A loop phenylalanine, followed directly by two leucines, is the most distinctive residue of this site on a putative polyhydroxyalkanoic acid system protein from Gammaproteobacteria. The binder is an antibody Fv. All structures and binding effects here are a prediction model's presumably sensible guesses, and none has been measured.

The target sequence: MSHIVVERQHSLERDVVRSLAEDLAESLSRQYDIRYRWHDDVIVFKRVGAHGRVIVDEQRVRVELDLGFLLMAFERTIQDEIENTLDEKLNA

The starting design: VH: QVQLKQSGAELVRPGASVKLSCKASGYNFNDLVLNWLKKRPGQGLEWIARIIVFLNHTYYNENFKDKATLTAEKSSSNVYMQLSSLTSEDSAVYFCARIFVSDDDIDHYALDVWGTGTTVTVSS VL: DIVMTQSQKFMSTSGGDRVSITCKTSQNVLNFVAWFQQKPGQSPKLLIYSASNRYTGVSDRFTGSGSGTEFIFTISYAQSEDLADYFCHQGLQLPATFGAGTKLELK

The two are predicted to dock like this:
Amino acid sequence: MSHIVVERQHSLERDVVRSLAEDLAESLSRQYDIRYRWHDDVIVFKRVGAHGRVIVDEQRVRVELDLGFLLMAFERTIQDEIENTLDEKLNA
Amino acid sequence: QVQLKQSGAELVRPGASVKLSCKASGYNFNDLVLNWLKKRPGQGLEWIARIIVFLNHTYYNENFKDKATLTAEKSSSNVYMQLSSLTSEDSAVYFCARIFVSDDDIDHYALDVWGTGTTVTVSS
Amino acid sequence: DIVMTQSQKFMSTSGGDRVSITCKTSQNVLNFVAWFQQKPGQSPKLLIYSASNRYTGVSDRFTGSGSGTEFIFTISYAQSEDLADYFCHQGLQLPATFGAGTKLELK
Repeated sequence: MSHIVVERQHSLERDVVRSLAEDLAESLSRQYDIRYRWHDDVIVFKRVGAHGRVIVDEQRVRVELDLGFLLMAFERTIQDEIENTLDEKLNA
Repeated sequence: QVQLKQSGAELVRPGASVKLSCKASGYNFNDLVLNWLKKRPGQGLEWIARIIVFLNHTYYNENFKDKATLTAEKSSSNVYMQLSSLTSEDSAVYFCARIFVSDDDIDHYALDVWGTGTTVTVSS
Repeated sequence: DIVMTQSQKFMSTSGGDRVSITCKTSQNVLNFVAWFQQKPGQSPKLLIYSASNRYTGVSDRFTGSGSGTEFIFTISYAQSEDLADYFCHQGLQLPATFGAGTKLELK
């Protein structure tokens, strides 16, 4: 129904950027029950209401999230939260 | 075997309120997405509201915003609908029905399990 | 609001014939239409979801087709147990809406 893509560049160490990506995933889990798991350097979301992933590599963090009918009304709010979190965490 | 058990028939006076219940069993209550619907003779079904339990969020039909209030009680696996300021137009059969959703398909929509309905009769 | 229109309120069958019911929508709903059967004194029973998918345990005599704004529900060989009300539904765009129904009767 709705598709969110947010990508940001970074020059952080792997462990630091993985920790930031997990902080984002935990925030989404608390607010929207969008549970996650790690698969290598990718966080995978697979839950009723949302599918997606956070891709972490040496140069970027990329969030891809598909929202179904249960969560599509929150699209703008979720996208803003992702953007604000990444901007805050990657530029700190 | 998922079941939705609805409370019994209600005979009430105009101006009163009534609280209808829908108990879910055989299913994780936190995953429940439940609709309430109104059926009057000679009319099609009207959608009243949808509660998404894990979000603690309820969508209301604008026509029922001042009439219906949904709440969920996780400890008893009950969803309640309170109807206020009853008039004869509120006399109907009220159904609860869940939306089947899947982790594999977030766009799948099916009202697959229905309660047996609760008849509300508002005496004049 | 999306209006779901079933043009025929009644349909008759002699048994063994093919019955088709049309549901037209006031807006494009892609394939997100469901079909229900309701018998007197009972709650609705889901037959078809996503326009053409038969729900578990539903006879293969029931089929659905269509997309966008026009949907067709078909009973291939109507039987006495099929005498009921049939209605279409969309619930993806709120408020969720229902067709007024088509009653299948014995001729």

Numbering is sequential along each chain, with no antibody scheme. Binder residues are marked VH or VL, and unmarked residues belong to the target. That phenylalanine is F69, in a hydrophobic stretch running to helical F74. Another loop carries V48, next to the positive strand residues K46 and R47.

What happens with VH D31→T, VH V33→Y, VH S102→N and VH D105→E? VH D31 forms a salt bridge with R47 but lies near like-charged D33, VH V33 rests on L70, and the other two graze V48 and H51, respectively. Computed binding goes down sharply, and no reliable pose emerges. A lost charge pair or crowding at L70 could be responsible.

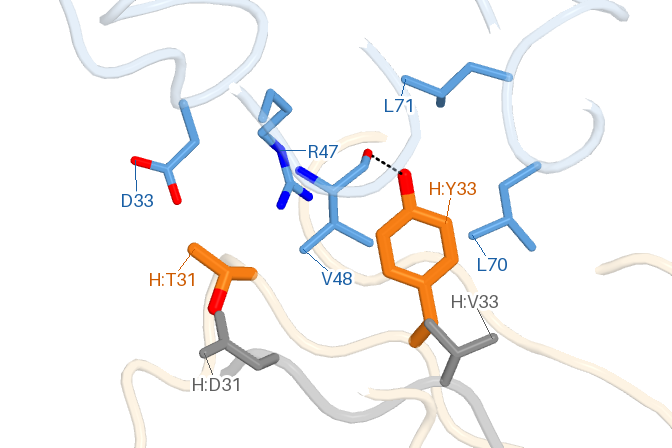
VH V33→Y and VH D31→T are shown with D33, R47 and L70, with old side chains gray, new ones orange and target residues blue. In every panel, a dashed line is a polar contact in that particular model; the text counts only contacts that most of the models share.

How does CDR-H3 take VH D104→E and VH Y109→R, where the aspartate pairs with K46 and the tyrosine lies against F69? The mutant is predicted to weaken binding, and its placement is uncertain. Glutamate keeps the charge, so the likelier cost is putting a charged arginine beside F69 in place of a ring.

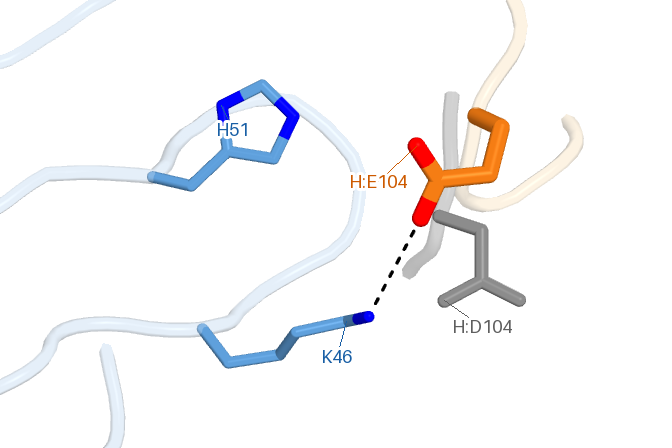
VH D104→E appears with K46 and H51.

Next come VH I52→Y, VH F54→Y, VH Y59→N and VL F32→Y: what should we expect? VH I52 meets L70, and VH F54 covers D33, V48 and L70. VH Y59 skims L70, A73 and F74, while VL F32 brushes M1. This mutant is inferior by the score, with no dependable pose. The added hydroxyls may be awkward to bury around L70.

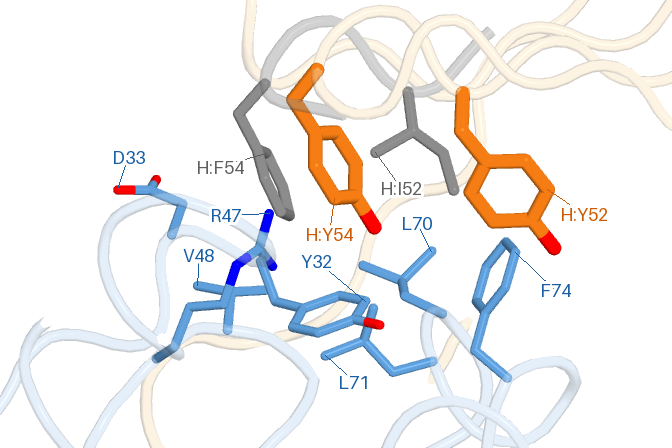
VH F54→Y and VH I52→Y are drawn with D33, V48 and L70.

What about VH Y59→R with VH I99→S, changing that lightly engaged tyrosine and a CDR-H3 isoleucine that presses on F69? The pair is predicted to destabilize the complex greatly. The new contacts cannot be trusted, but small, polar serine probably leaves hydrophobic surface uncovered.

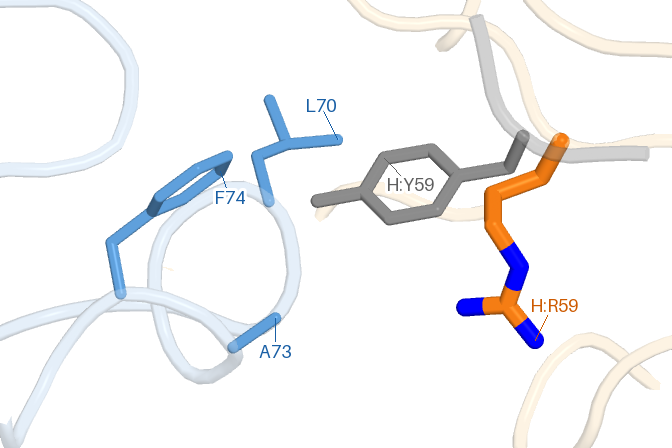
VH Y59→R is shown with L70, A73 and F74.

In CDR-H2, VH L55 nestles among Y32, L71 and F74. What follows from VH L55→D, together with VH D104→Y at the partner of K46? Computed binding falls steeply, leaving the pose unresolved. Burying a carboxylate among hydrophobic groups is costly, and losing the salt bridge may compound the problem.

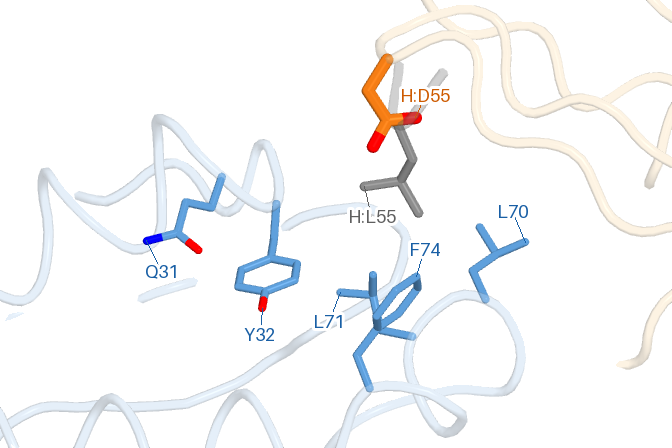
VH L55→D is laid onto the earlier pose, with Y32, L71 and F74.

How do VH D104→W and VH I106→Y fare? The aspartate is again the partner of K46, and the isoleucine lies across G49 to H51 and D66 to G68. The mutant is far inferior by the score and cannot be placed with confidence. A surface containing glycines lets a side chain approach the backbone closely, so a ring may not fit, though the lost charge could also matter.

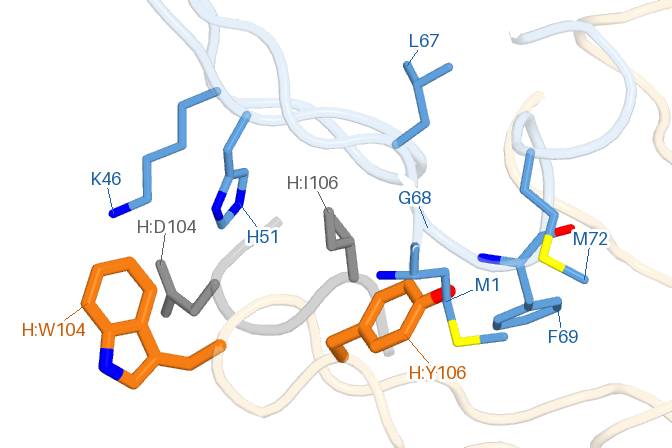
VH I106→Y and VH D104→W are overlaid on the earlier pose, with K46, H51 and G68.

What do VH V33→I and VH F54→W do, given that both old residues touch L70 and the phenylalanine also meets D33 and V48? Computed binding goes up, and this becomes the best design so far. The pose shifts, putting VH I33 on V48 and VH W54 against Y32, R47 and L71. VH I99 gains L70, VH I106 reaches M1, and VH D107 hydrogen bonds to the M1 backbone. VH I52 leaves L70, VH L55 leaves L71, and VH D31 escapes D33. Broader packing and less repulsion plausibly help, but neither swap can be credited alone.

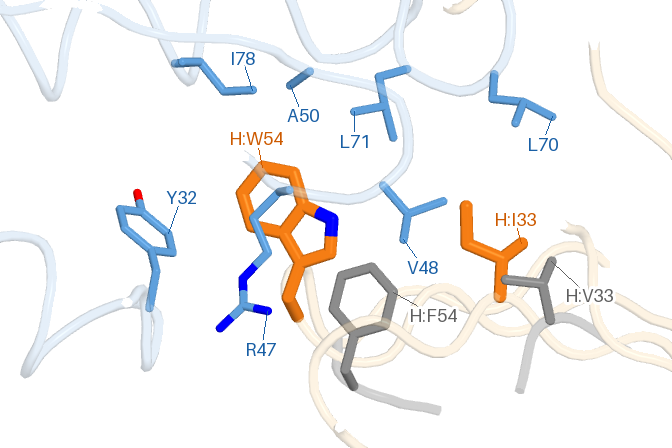
VH F54→W and VH V33→I appear with Y32, R47, V48 and L71.

On this new background, VH D31 pairs with R47 and touches V48, while VH I99 sits on L70. What comes of VH D31→Y and VH I99→Y? They are predicted to weaken binding severely, and no credible pose remains. The first removes a charge partner, and the second may overfill the space beside L70.

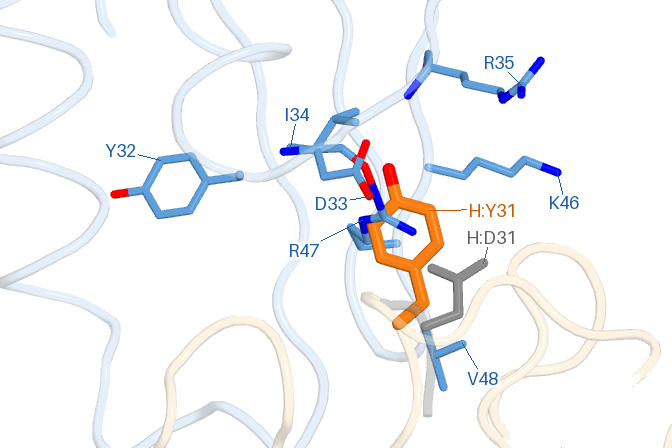
VH D31→Y is placed on the earlier pose, with R35, R47 and V48.

What if two residues that now contact L70 get smaller, through VH I99→V and VH Y109→N? Computed binding goes down. The Fv adopts a different pose, where the valine has no lasting contact and the asparagine only grazes R53. Thinner hydrophobic cover over L70 may no longer hold the earlier arrangement.

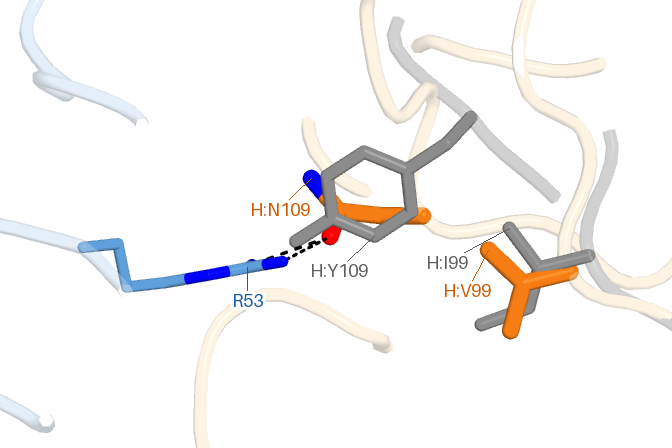
VH Y109→N and VH I99→V are shown with R53, the old binder laid onto the new pose.

How does the site respond to VH L55→R and VH Y109→R, which replace partners of F74 and L70, respectively? The complex is predicted to be strongly destabilized, and its geometry is uncertain. Both charges probably face hydrophobic surface that cannot repay the loss of their surrounding water.

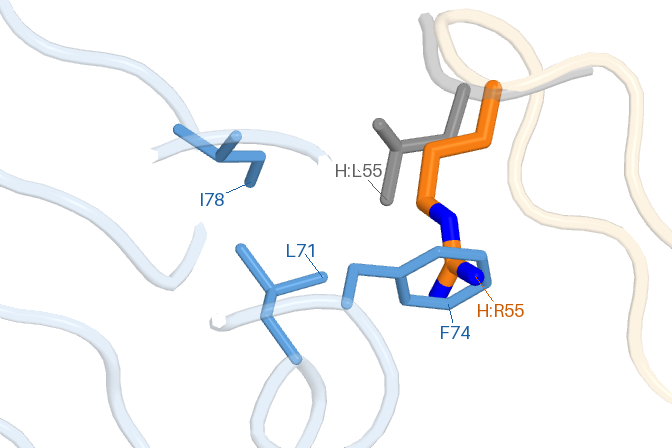
VH L55→R is overlaid on the earlier pose, with L71, F74 and I78.

And the uncharged swaps VH L55→Y and VH V101→N, where the leucine touches F74 and the valine touches V48? By the score this mutant is far inferior, with no trustworthy pose. Asparagine is likely a poor neighbor for V48, and tyrosine may be too bulky for the leucine's place.

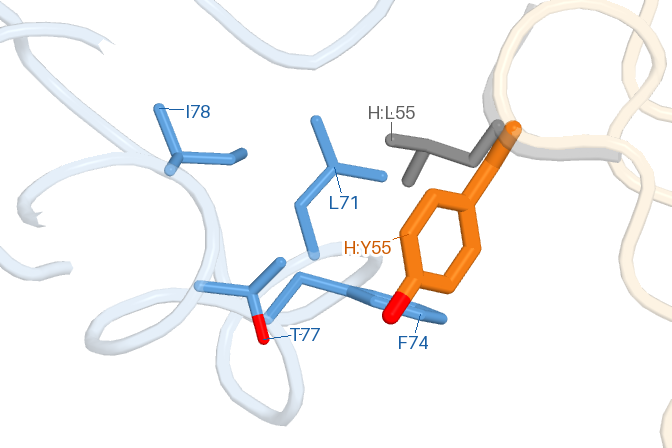
VH L55→Y is set on the earlier pose, with L71, F74 and T77.

What is the effect of VH I33→M, VH V101→M, VH D107→I and VL F32→I? The first two old residues contact V48, and VL F32 leans on F69. VH D107 lies against M1, G68 and F69 and hydrogen bonds to the backbones of M1 and F69. Computed binding drops a long way, and the pose is undetermined. An isoleucine side chain cannot make those hydrogen bonds, which is one plausible cause among several.

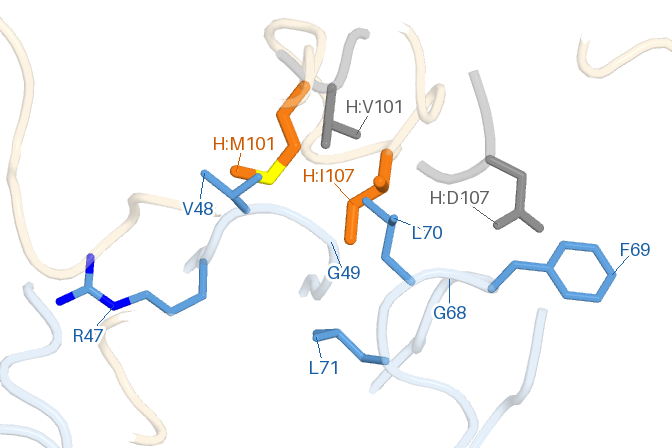
VH D107→I and VH V101→M are laid onto the earlier pose, with V48, G68 and F69.

Where do VH V53→T and VH D103→E lead? The valine has no persistent target contact, and the aspartate, initially paired with R47, by now only brushes H51. The swaps are predicted to strengthen binding greatly, and both enter the best design so far. Neither new residue holds a steady contact, while VH I33 loses V48 and VH W54 loses Y32. The contacts do not explain this gain.

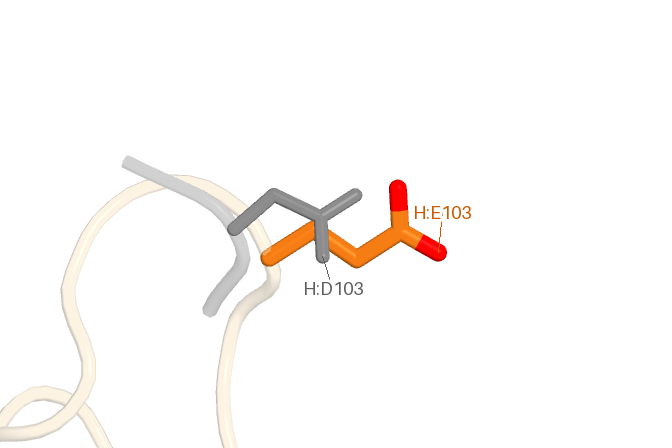
VH D103→E is shown with no target residue near enough to draw.

What changes with VH H57→Y and VH D105→E, when the histidine rests on F74 and the aspartate hardly reaches M1? Computed binding stays about level, so neither swap is kept. The tyrosine covers A73 as well as F74, the glutamate makes no steady contact, and VH Y59 gains a hydrogen bond to the L70 backbone. Extra contacts need not add up to a predicted gain.

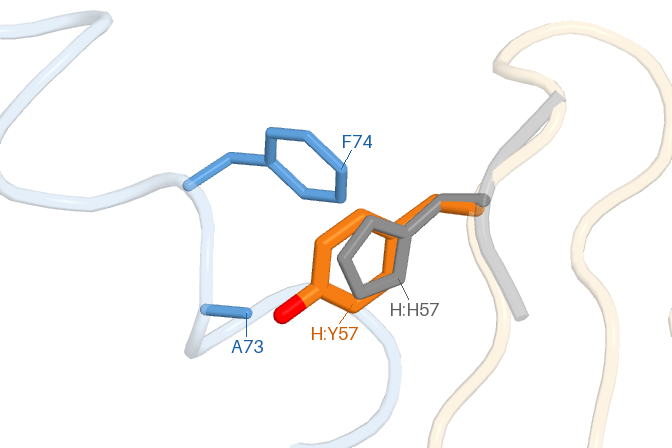
VH H57→Y appears with A73 and F74.

VH L55 now touches Y32 and F74, and VH Y109 touches L70. How do VH L55→N and VH Y109→L compare? They are predicted to weaken binding greatly. In a shifted pose, the asparagine hydrogen bonds to D33 and the S29 backbone, and the leucine meets V48 and L70. VH D31 gains a salt bridge to R37, but it and VH W54 both lose V48. The new polar bonds apparently fail to replace the hydrophobic fit.

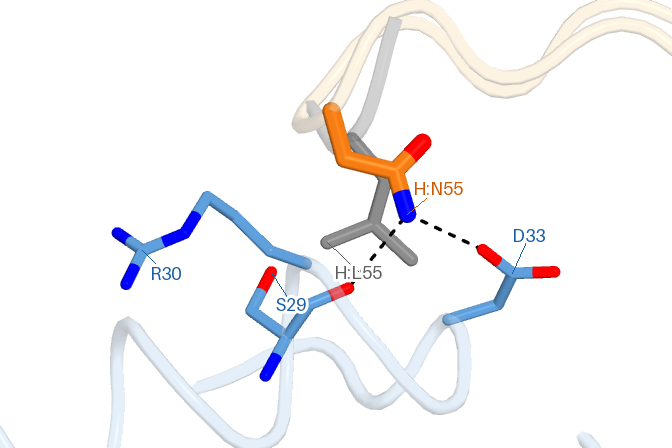
VH L55→N is drawn with S29, R30 and D33, the old binder laid onto the new pose.

What results from VH W54→E, VH H57→L, VH I99→T and VH I106→L? The tryptophan spans D33, R47, V48 and L71, the histidine meets F74, and VH I99 meets L70. VH I106 contacts M1, G49, H51 and D66 to G68. Computed binding plunges. The pose is different, with VH L57 on D66 to G68, VH L106 on H39, and the other two lacking steady partners. Making two hydrophobic contact residues polar may be what undoes the arrangement.

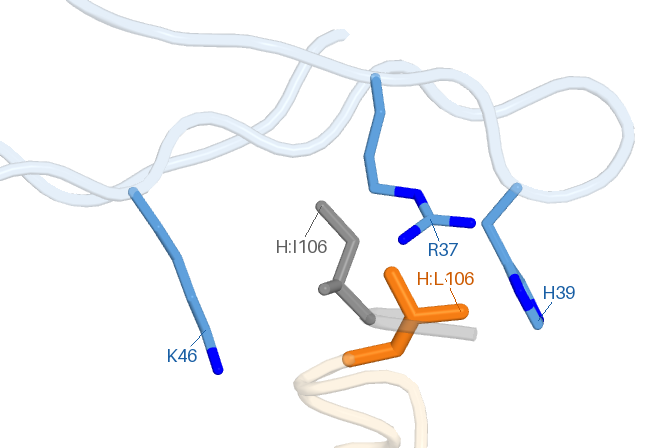
VH I106→L is shown with R37, H39 and K46, the old binder laid onto the new pose.

How does VH L55→Y behave when paired with VH N28→H? The leucine contacts Y32 and F74, while the asparagine just skims R35. The mutant is inferior by the score. The tyrosine keeps F74 but loses Y32, and the histidine finds no stable partner. Gains elsewhere, including a hydrogen bond from VH N30 to D33, do not compensate. Leucine's shape probably fits better between the two target rings.

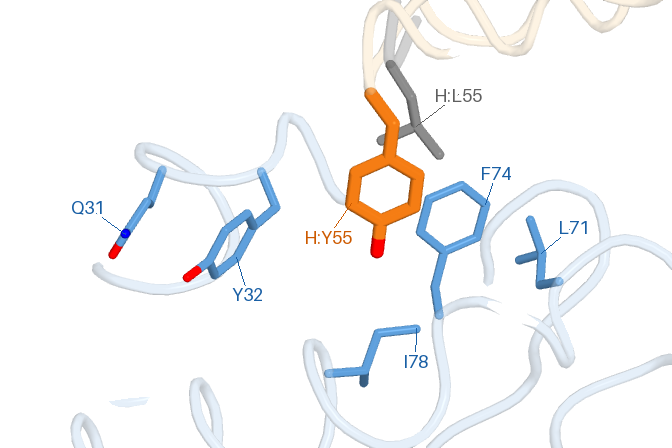
VH L55→Y appears with Y32, L71 and F74.

What happens when VH H57→F joins VL L30→R, VL G91→D and VL L92→G? The histidine lies on F74 and VL L92 on F69, while the other two have no regular contact. This mutant is predicted to stabilize the complex and becomes the best design so far. VH F57 covers A73 and F74, and the new VL residues only graze F69, with VL R30 also brushing M1. VH I33 and VH R50 gain L70, VH Y59 bonds to its backbone, and VH D107 loses its packing against F69. Closer enclosure of L70 may help. Tyrosine at VH 57 makes similar contacts without a gain, so the new ring cannot simply take the credit.

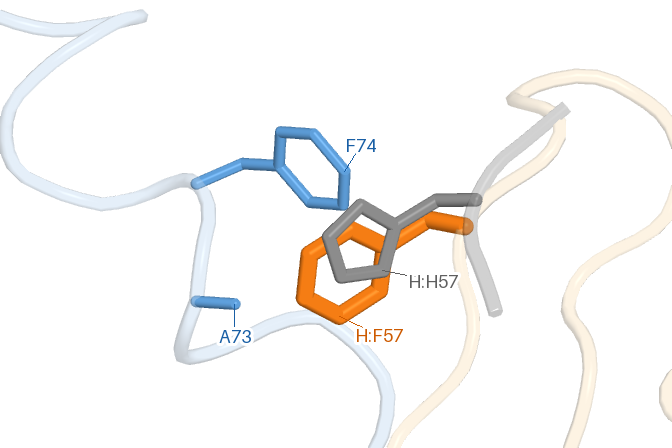
VH H57→F is drawn with A73 and F74.

That mutant is the best design overall, far superior to the start by the score. It carries VH V33→I, VH V53→T, VH F54→W, VH H57→F, VH D103→E, VL L30→R, VL G91→D and VL L92→G.

The final design: VH: QVQLKQSGAELVRPGASVKLSCKASGYNFNDLILNWLKKRPGQGLEWIARIITWLNFTYYNENFKDKATLTAEKSSSNVYMQLSSLTSEDSAVYFCARIFVSEDDIDHYALDVWGTGTTVTVSS VL: DIVMTQSQKFMSTSGGDRVSITCKTSQNVRNFVAWFQQKPGQSPKLLIYSASNRYTGVSDRFTGSGSGTEFIFTISYAQSEDLADYFCHQDGQLPATFGAGTKLELK

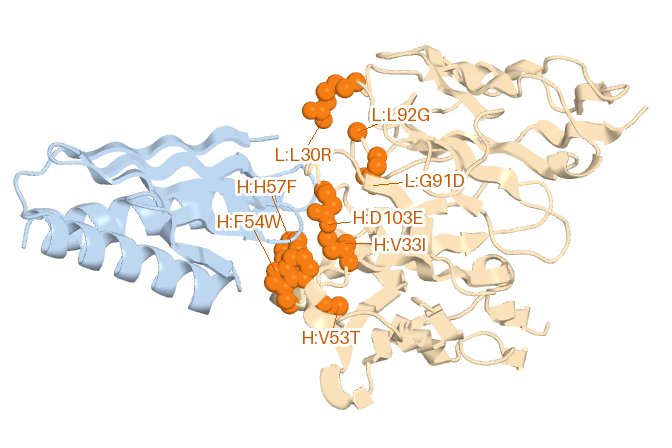
The whole final complex is shown with the target pale blue, the binder pale orange and side chains that differ from the start as orange spheres.

The predictions favor a binder that wraps the target's loops in hydrophobic side chains. VH Y109, VL F32 and VL L94 surround F69, while VH I33, VH I99, VH Y109 and VH Y59 cover L70, joined by VH R50. Tryptophan at VH 54 and valine at VH 101 suit V48. Leucine at VH 55 fits between Y32 and F74, a ring at VH 57 rests on the helix at F74, and isoleucine at VH 106 fits the surface around G49 and G68.

The favored polar contacts have specific partners: VH D31 pairs with R35 and R47, and VH D107, VH W54 and VH Y59 hydrogen bond to the target backbone. VH T53 and VH E103 are strongly favored as a pair, for reasons the contacts leave open.

The predictions argue against charged or small polar residues at VH 54, 55, 99, 101 and 109, against tyrosine at VH 33, 55, 99 and 106, and against removing the acids at VH 31, 104 and 107. Because every mutant combines swaps, these preferences for single positions remain inferences.